A protein surface that mixes exposed hydrocarbon with many carboxylates poses a chemical problem: a binder has to cover the nonpolar part without leaving the neighbouring charges stripped of water and unpaired. The target here, a co-chaperone HscB C-terminal oligomerisation domain-containing protein from Trichomonascaceae, presented such a surface. All structures and binding outcomes described below were computed, and none was measured.

Target sequence: MFRQGIRVTLKRPLGRVFLRSYSTYYDLFPKTFPNGPPPKGQFMVDKGSLKREYIQLQSESHPDKAVNQDIEDDGKSSQISVAYKALLNPLHRAENILLSRGVDALAEKDSLTDEELLMDVLMARESIADAETREDLEQIRKENDSRIAESEKILDQAFQKDDLEAARAETVKLSYWQSIRHQINEKENS

Starting minibinder sequence: KKKKKEESSEDAEELRREFRRAMRLYREMKAREKSGGGGDPPPLEEARQEFREAFRKYENFFDNQ

Co-folded model of the target and the binder:
């Protein structure tokens, strides 16, 4: 029993510890996300706006304290940086939204992996292991980046419909494509 | 330290061989199901479970990187 009956005493997020149902990274960037996360706001991110707001917030977290802020930067700069990086990554973005709705996206992800997805993942990993040239790796990377882009599009549609089951399933798929991207990067840097 | 990397690489290669064998078995059983073809059944379900277990083992390698 994780929180029994003392629910209303601590409403706002404090530092690194969020109550799982109450906030998202979207909430840290109100100019970029005036309507917050989906379904009210958009899943897709205007990266230019987000970058500009990130820079502004970082500047404000280290200004002369007497002038601009009631709250000191007790890890606020780190919070802003973590949220910024997560919002640029569609997997971490989706995980964050789902967590705010009480869904641990990747819990039991093996049970959510159908056999065709399983085969696609393994074939992709095998092609990376067998790749002999940089051109081989770049072709594999291009295909994988296309899968990431398609997953982001599907997530956008699922979150617009507030279809958390579909969003969770696609987050699992995206987790494999992101892991494969990491594998490509590691082989290229070996 | 270098020897540990070589042993880890050999472990990964073993997992790849196990996964490839399980993948071939699953594809054969799936193909027989579609064509109605024969042989004694080890049930398709057993081949599925072996394939999924090999997948889990192989993917755990990447989770630890």
């Amino acid at each position: 029993m994780f929180r029994q009956g003392i629910r209303v005493t601590l409403k706002r997020p404090l530092g690194r510890v969020f109550l799982r149902s109450y906030s998202t990274y979207y909430d840290l960037f109100p100019k970029t996300f005036p309507n917050g996360p989906p379904p009210k706001g958009q899943f897709m991110v205007d990266k230019g706006s987000l970058k500009r707001e990130y820079i502004q917030l970082q500047s404000e977290s280290h200004p002369d304290k007497a002038v601009n802020q009631d709250i000191e930067d007790d890890g606020k700069s780190s919070q802003i940086s973590v949220a910024y990086k997560a919002l640029l990554n569609p997997l971490h973005r989706a995980e964050n939204i789902l967590l705010s709705r009480g869904v641990d996206a990747l819990a039991e992800k093996d049970s959510l992996t159908d056999e065709e997805l399983l085969m696609d993942v393994l074939m992709a990993r095998e092609s990376i292991a067998d790749a002999e040239t940089r051109e081989d790796l770049e072709q594999i990377r291009k295909e994988n980046d296309s899968r990431i882009a398609e997953s982001e599009k599907i997530l956008d549609q699922a979150f617009q419909k507030d279809d958390l089951e579909a969003a969770r399933a696609e987050t699992v798929k995206l987790s494999y494509w992101q892991s494969i991207r990491h594998q490509i990067n590691e082989k290229e840097n070996s | 330290k270098k020897k540990k990397k070589e042993e880890s690489s050999e472990d990964a290669e073993e997992l790849r061989r196990e996964f490839r064998r399980a993948m071939r078995l699953y594809r054969e059983m799936k193909a027989r199901e579609k064509s109605g073809g024969g042989g004694d059944p080890p049930p398709l379900e057993e081949a599925r479970q072996e394939f999924r277990e090999a997948f889990r083992k192989y993917e755990n390698f990447f989770d630890n990187q």

The binder had 65 residues, and every residue numbered above 100 in this account belongs to the target. At the start, the binder's first helix set Phe19 and Met23 against the target's Leu122 and Met119, and Arg16 and Arg20 against Glu126. Its second helix laid Phe51, Phe55, Tyr58 and Phe62 along a strip running from Leu118 to Gln183, flanked by salt bridges. Each trial was built on, and compared with, the best design so far, called the incumbent.

## Trial 1: R48E and F62M

Together, R48E and F62M decreased predicted affinity. In the second helix, Arg48 had formed a salt bridge with the target's Glu115, while Phe62 had rested on Arg125 and Gln183. The variant could not be placed reliably, so its contacts were unknown. A carboxylate facing Glu115 and the loss of a flat ring were both plausible costs.

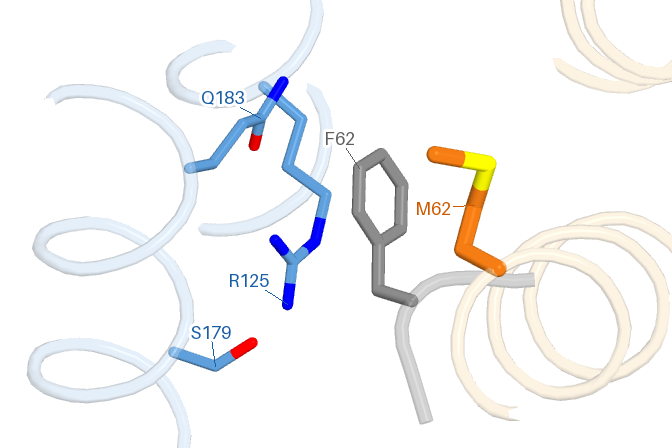
F62M, with the variant laid onto the earlier pose near Arg125, Ser179 and Gln183; old side chains are gray, new ones orange and target residues blue. Throughout, dashed lines are the polar contacts of just the one model drawn; the text counts only contacts that most of the models share.

## Trial 2: K2Y and A22T

Predicted affinity increased with K2Y and A22T, and the variant became the incumbent. Lys2, in the N-terminal loop, had held no stable contact. Tyr2 lay against the target's Glu132, Thr133, Leu137, Lys187 and Glu188, and formed a backbone hydrogen bond with Glu132. Position 22, in the first helix, had no persistent partner before or after. The ring's added contact area may have helped, but the binder also shifted, gaining a bridge from Lys4 to Asp130 and losing the one from Arg20 to Glu126.

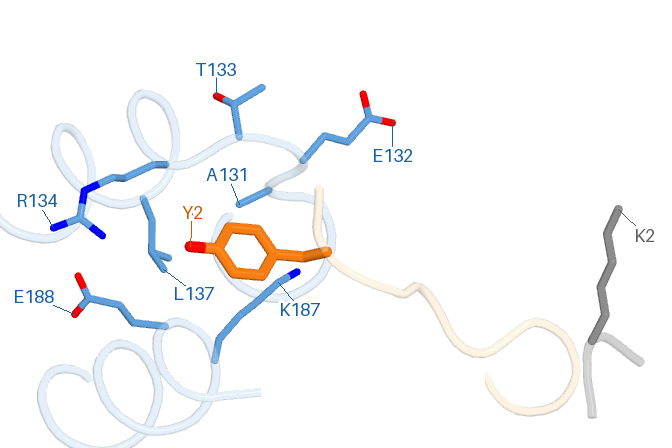
K2Y, with the old binder laid onto the new pose beside Glu132, Thr133, Leu137, Lys187 and Glu188.

## Trial 3: R16K and E59Q

The pair R16K and E59Q led to a decrease in predicted affinity. Lys16, in the first helix, preserved the arginine's salt bridge to Glu126. In the second helix, neutral Gln59 gave up the glutamate's bridge to Arg125 and touched Tyr176 instead. The lost charge pair was a possible cause, although Tyr2 also let go of Glu132 and Thr133.

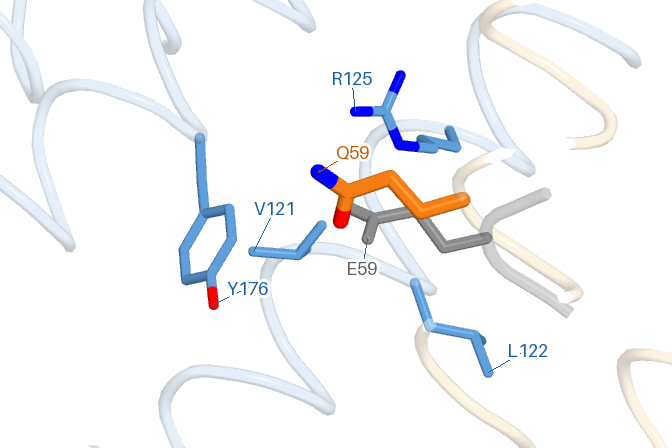
E59Q among the target's Val121, Leu122, Arg125 and Tyr176.

## Trial 4: F55Y and E59I

A large decrease in predicted affinity followed F55Y and E59I. Phe55 had sat among the target's Leu118, Val121, Leu122 and Tyr176, and Glu59 had paired with Arg125. No dependable pose emerged for the variant. A hydroxyl is costly to bury among hydrocarbons, and isoleucine cannot balance an arginine's charge, so either substitution could have contributed.

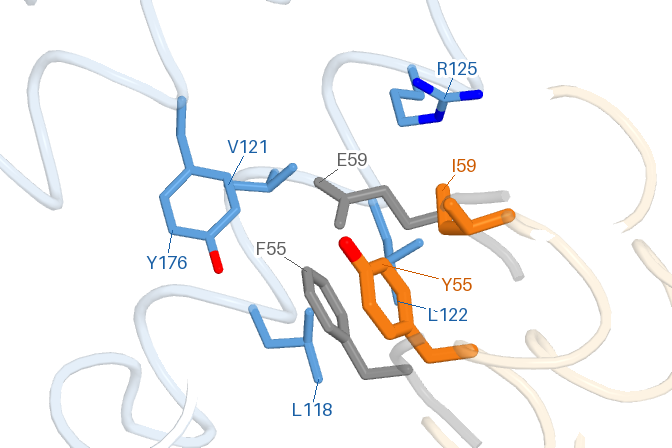
F55Y and E59I with the target's Leu118, Val121, Leu122, Arg125 and Tyr176.

## Trial 5: E6P and F19S

With E6P and F19S, predicted affinity increased, and both were carried forward. Loop position 6 had no lasting contact as either residue. Phe19 had covered Leu118, Met119 and Leu122, whereas Ser19 reached only Leu122. The binder moved, bringing Met23 onto Leu122 and forming bridges from Arg16 to Asp130 and from Arg20 to Glu126, while Lys4 and Arg27 lost theirs. Removing the ring may have let the first helix settle more favorably, though a stiffer, less acidic loop could also have mattered.

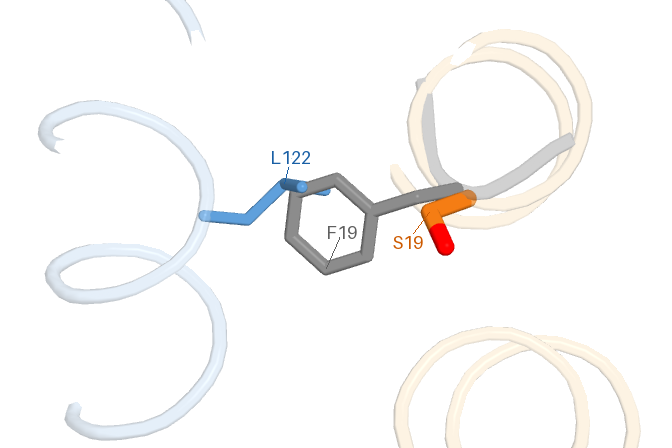
F19S, with the old binder laid onto the new pose next to the target's Leu122.

## Trial 6: R16K and E59M

Combining R16K with E59M decreased predicted affinity sharply. Arg16 had bridged both Glu126 and Asp130, while Lys16 merely lay against Glu126. Met59 stayed in contact with Arg125 but lost the salt bridge and the contact with Tyr176. The binder's C-terminal end also released His182 and Gln183. Arginine's broad guanidinium group can span neighbouring carboxylates more readily than lysine can, which may partly explain why the cost exceeded that in trial 3.

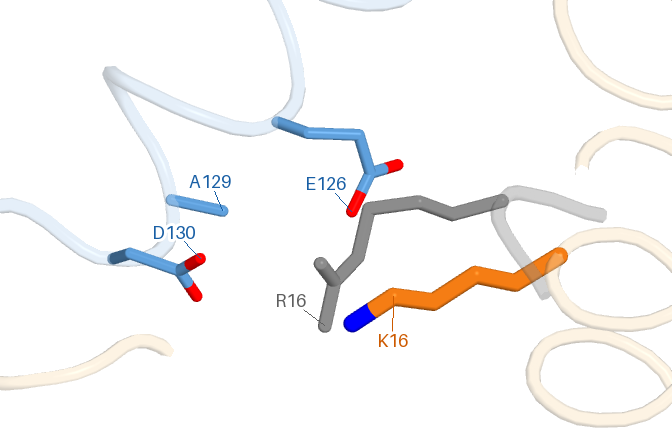
R16K beside the target's Glu126, Ala129 and Asp130.

## Trial 7: F51Y and E59Y

Predicted affinity decreased greatly on introducing F51Y and E59Y. Phe51 had packed against Glu115, Leu118 and Met119, and Glu59 against Arg125 and Tyr176. The variant's position on the target was uncertain. Extra bulk and polarity at 51, or a large uncharged ring at 59, might have disturbed the seating of the second helix.

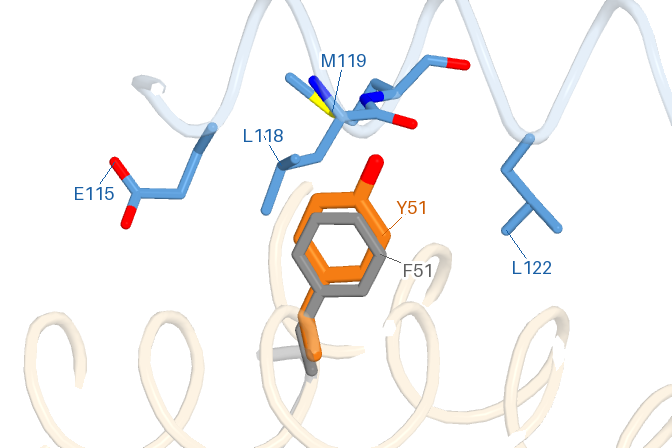
F51Y, with the variant laid onto the earlier pose near Glu115, Leu118, Met119 and Leu122.

## Trial 8: Y2P and E59A

Y2P and E59A left predicted affinity about the same, and the incumbent was retained. Pro2 kept none of the tyrosine's contacts around Thr133 and Lys187, and Ala59 no longer engaged Arg125 or Tyr176. The pose shifted, with Thr22 meeting Leu122 and both Met29 and Arg52 meeting Glu115, while Arg16 left Glu126. The new contacts may have offset the losses. Neither Tyr2 nor the Glu59 bridge therefore appeared indispensable.

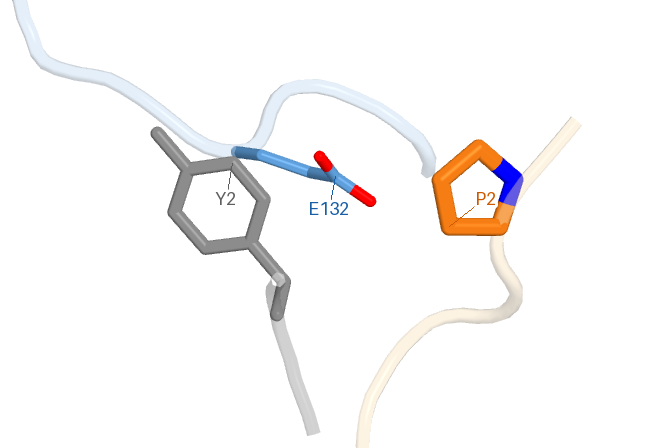
Y2P, with the old binder laid onto the new pose near the target's Glu132.

## Trial 9: R52E and F55Y

The substitutions R52E and F55Y produced a large decrease in predicted affinity. Arg52, in the second helix, had hydrogen-bonded to the backbone of Asp110, bridged Glu115 and packed on Leu118. Glu52 only touched Leu112, and the neighbouring bridge from Arg48 to Glu115 disappeared. Tyr55 formed a hydrogen bond to the Leu118 backbone but lost Val121 and Tyr176. Charge reversal in an acidic region and poorer nonpolar packing probably outweighed the new bond.

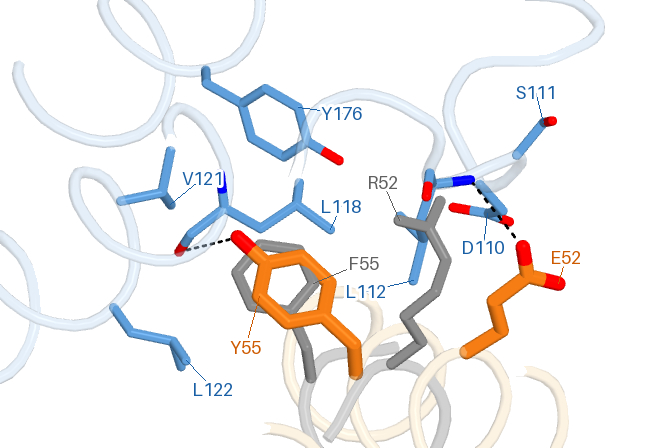
F55Y and R52E among target residues including Asp110, Leu112, Leu118, Val121 and Tyr176.

## Trial 10: F55H and E59G

When F55H was paired with E59G, predicted affinity decreased. His55 also hydrogen-bonded to the Leu118 backbone, keeping Leu118 and Val121 but losing Leu122 and Tyr176. Gly59 only grazed Arg125, and glycine tends to destabilise helices. Like both Tyr55 variants, this one suggested that a polar ring suited the patch less well than phenylalanine, although position 55 was never changed alone.

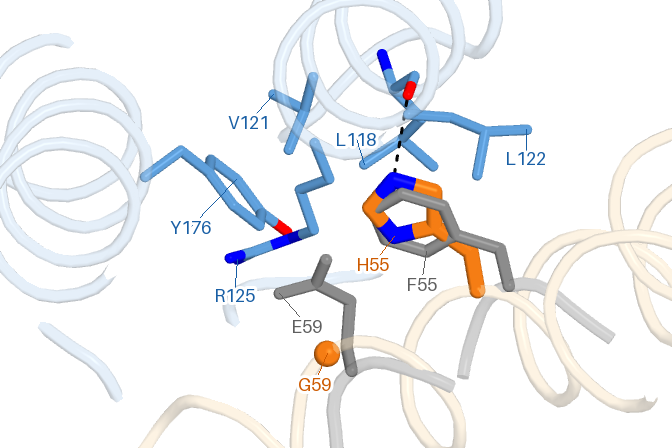
F55H and E59G facing the target's Leu118, Val121, Leu122, Arg125 and Tyr176.

## Trial 11: R20D and M23K

R20D with M23K increased predicted affinity, giving a new incumbent. In the first helix, Asp20 replaced a salt bridge to Glu126 with a nearby like charge, ordinarily a penalty. Lys23 lost the methionine's contact with Met119, but still packed on Leu122 and took over the bridge to Glu126. Ser19 gained a hydrogen bond to Glu126, and Thr22 met Leu122. Lysine, a hydrocarbon chain with a charged tip, seemed well suited to this boundary between leucine and glutamate. Whether Asp20 helped or was simply tolerated remained unresolved.

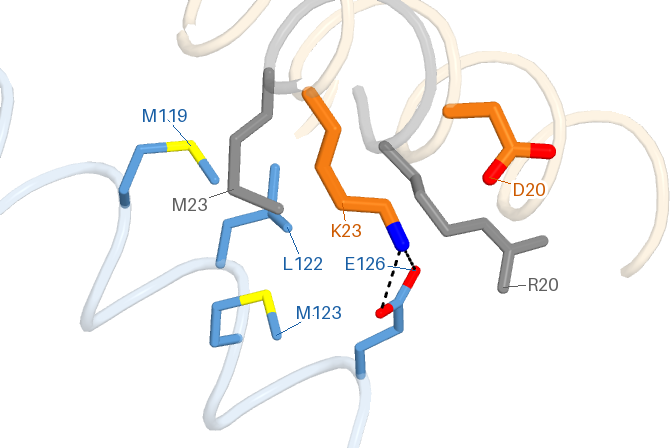
M23K and R20D near the target's Met119, Leu122, Met123 and Glu126.

## Trial 12: E59M and Q65E

Predicted affinity decreased after E59M and Q65E. Met59 packed on Val121 and Arg125 but formed no salt bridge, and the terminal Glu65 lost the glutamine's faint contact with His182. Phe55 traded Tyr176 for Leu122, and Phe62 left Gln183. As in trial 6, methionine at 59 coincided with a loosening of the second helix's far end.

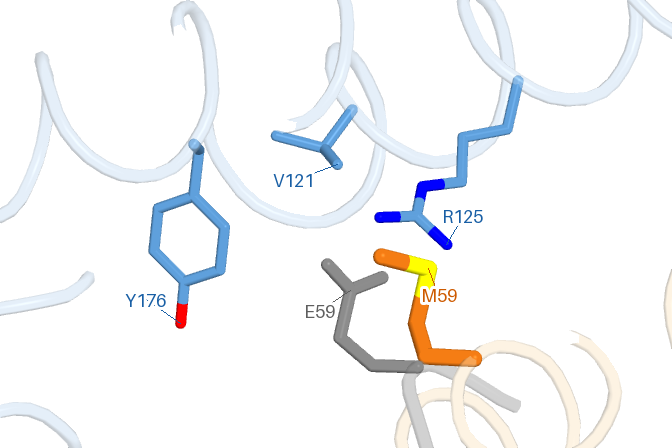
E59M with the target's Val121, Arg125 and Tyr176.

## Trial 13: K3R and A47D

There was no appreciable change in predicted affinity with K3R and A47D, and neither was kept. Neither original residue had a steady partner. Arg3, in the loop, only brushed Lys187, and Asp47, in the second helix, stayed free of the target. The accompanying loss of the bridge from Lys30 to Glu116 had no evident cost.

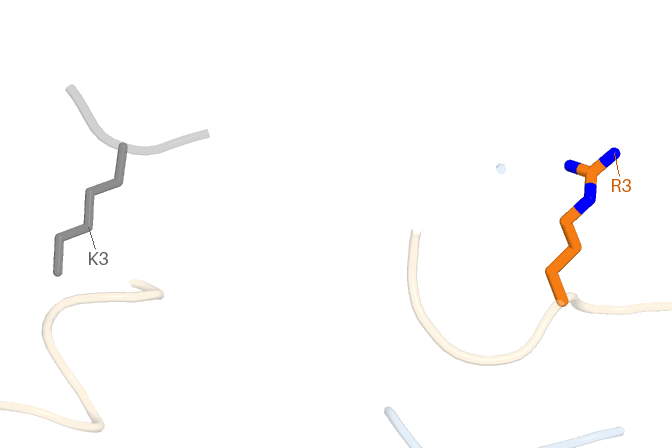
K3R, with the old binder laid onto the new pose and no target residue close enough to be drawn.

## Trial 14: F51W and F62A

F51W together with F62A decreased predicted affinity substantially. Phe51 had covered Glu115, Leu118 and Met119, and Phe62 had covered Arg125 and Gln183. No reliable complex was obtained. Tryptophan may have crowded one end of the helix while alanine left the other unsupported, a reading consistent with trials 7 and 1.

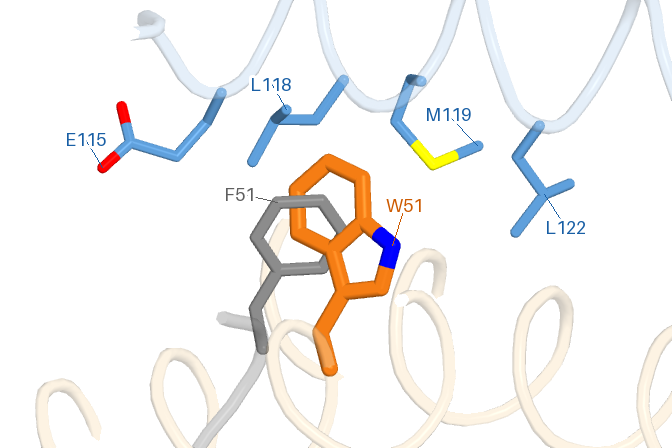
F51W, with the variant laid onto the earlier pose by Glu115, Leu118, Met119 and Leu122.

## Trial 15: R52H and F61V

Under R52H and F61V, predicted affinity was essentially unchanged, and the incumbent stood. His52 lost the arginine's salt bridge and its hydrogen bonds to the Asp110 and Thr113 backbone, but packed on Thr113 and Glu115 and hydrogen-bonded to the latter. Position 61, in the second helix, had no stable contact in either form. Set against trial 9, this suggested that a hydrogen-bond donor could suffice at 52.

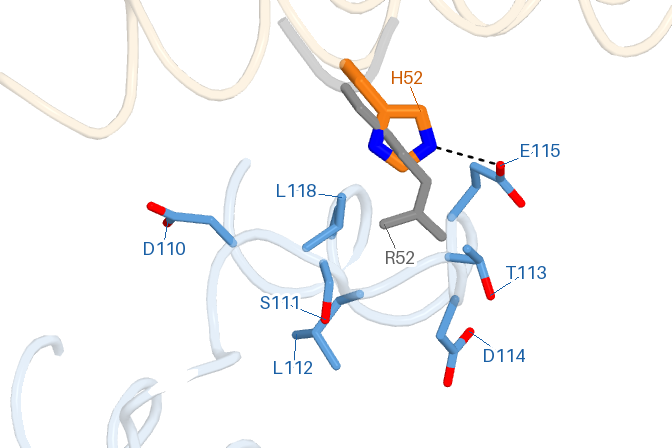
R52H beside target residues including Asp110, Thr113, Glu115 and Leu118.

## The resulting design

The best design overall came from trial 11 and carried K2Y, E6P, F19S, R20D, A22T and M23K. Its predicted affinity was greatly increased over the start, and its interface was modelled with confidence, although Tyr2 was no longer among its steady contacts.

Final sequence: KYKKKPESSEDAEELRRESDRTKRLYREMKAREKSGGGGDPPPLEEARQEFREAFRKYENFFDNQ

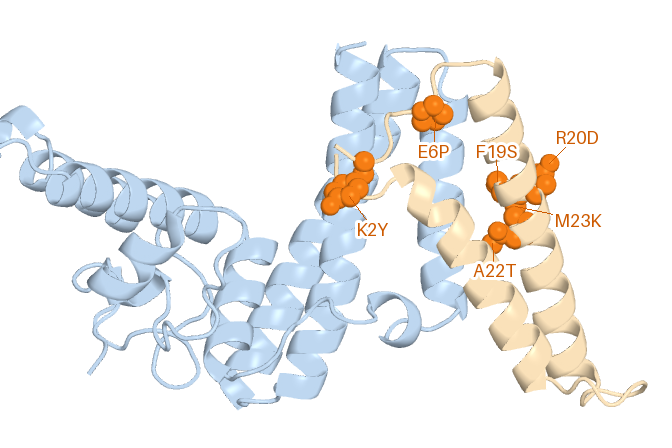
The final complex, with the target pale blue, the binder pale orange and side chains that differ from the start as orange spheres.

Because substitutions came in pairs, preferences at single positions remained inferences. The predictions favored a second helix with phenylalanine at 51 and 55 over the target's Leu118, Met119 and Val121, and at 62 against Arg125 and Gln183, with Tyr58 covering Leu122. Glutamate was the preferred partner for Arg125 at 59, where only alanine, in a shifted pose, came without a decrease. Around the acidic Asp110 and Glu115, they favored arginine at 48 and a donor such as arginine or histidine at 52. In the first helix, they favored Arg16 toward Asp130, a small polar residue at 19, and Lys23 spanning Leu122 and Glu126. The changes to avoid, on these predictions, were carboxylates at 48 or 52, larger or more polar rings at 51 and 55, loss of the ring at 62, and bulky uncharged side chains at 59.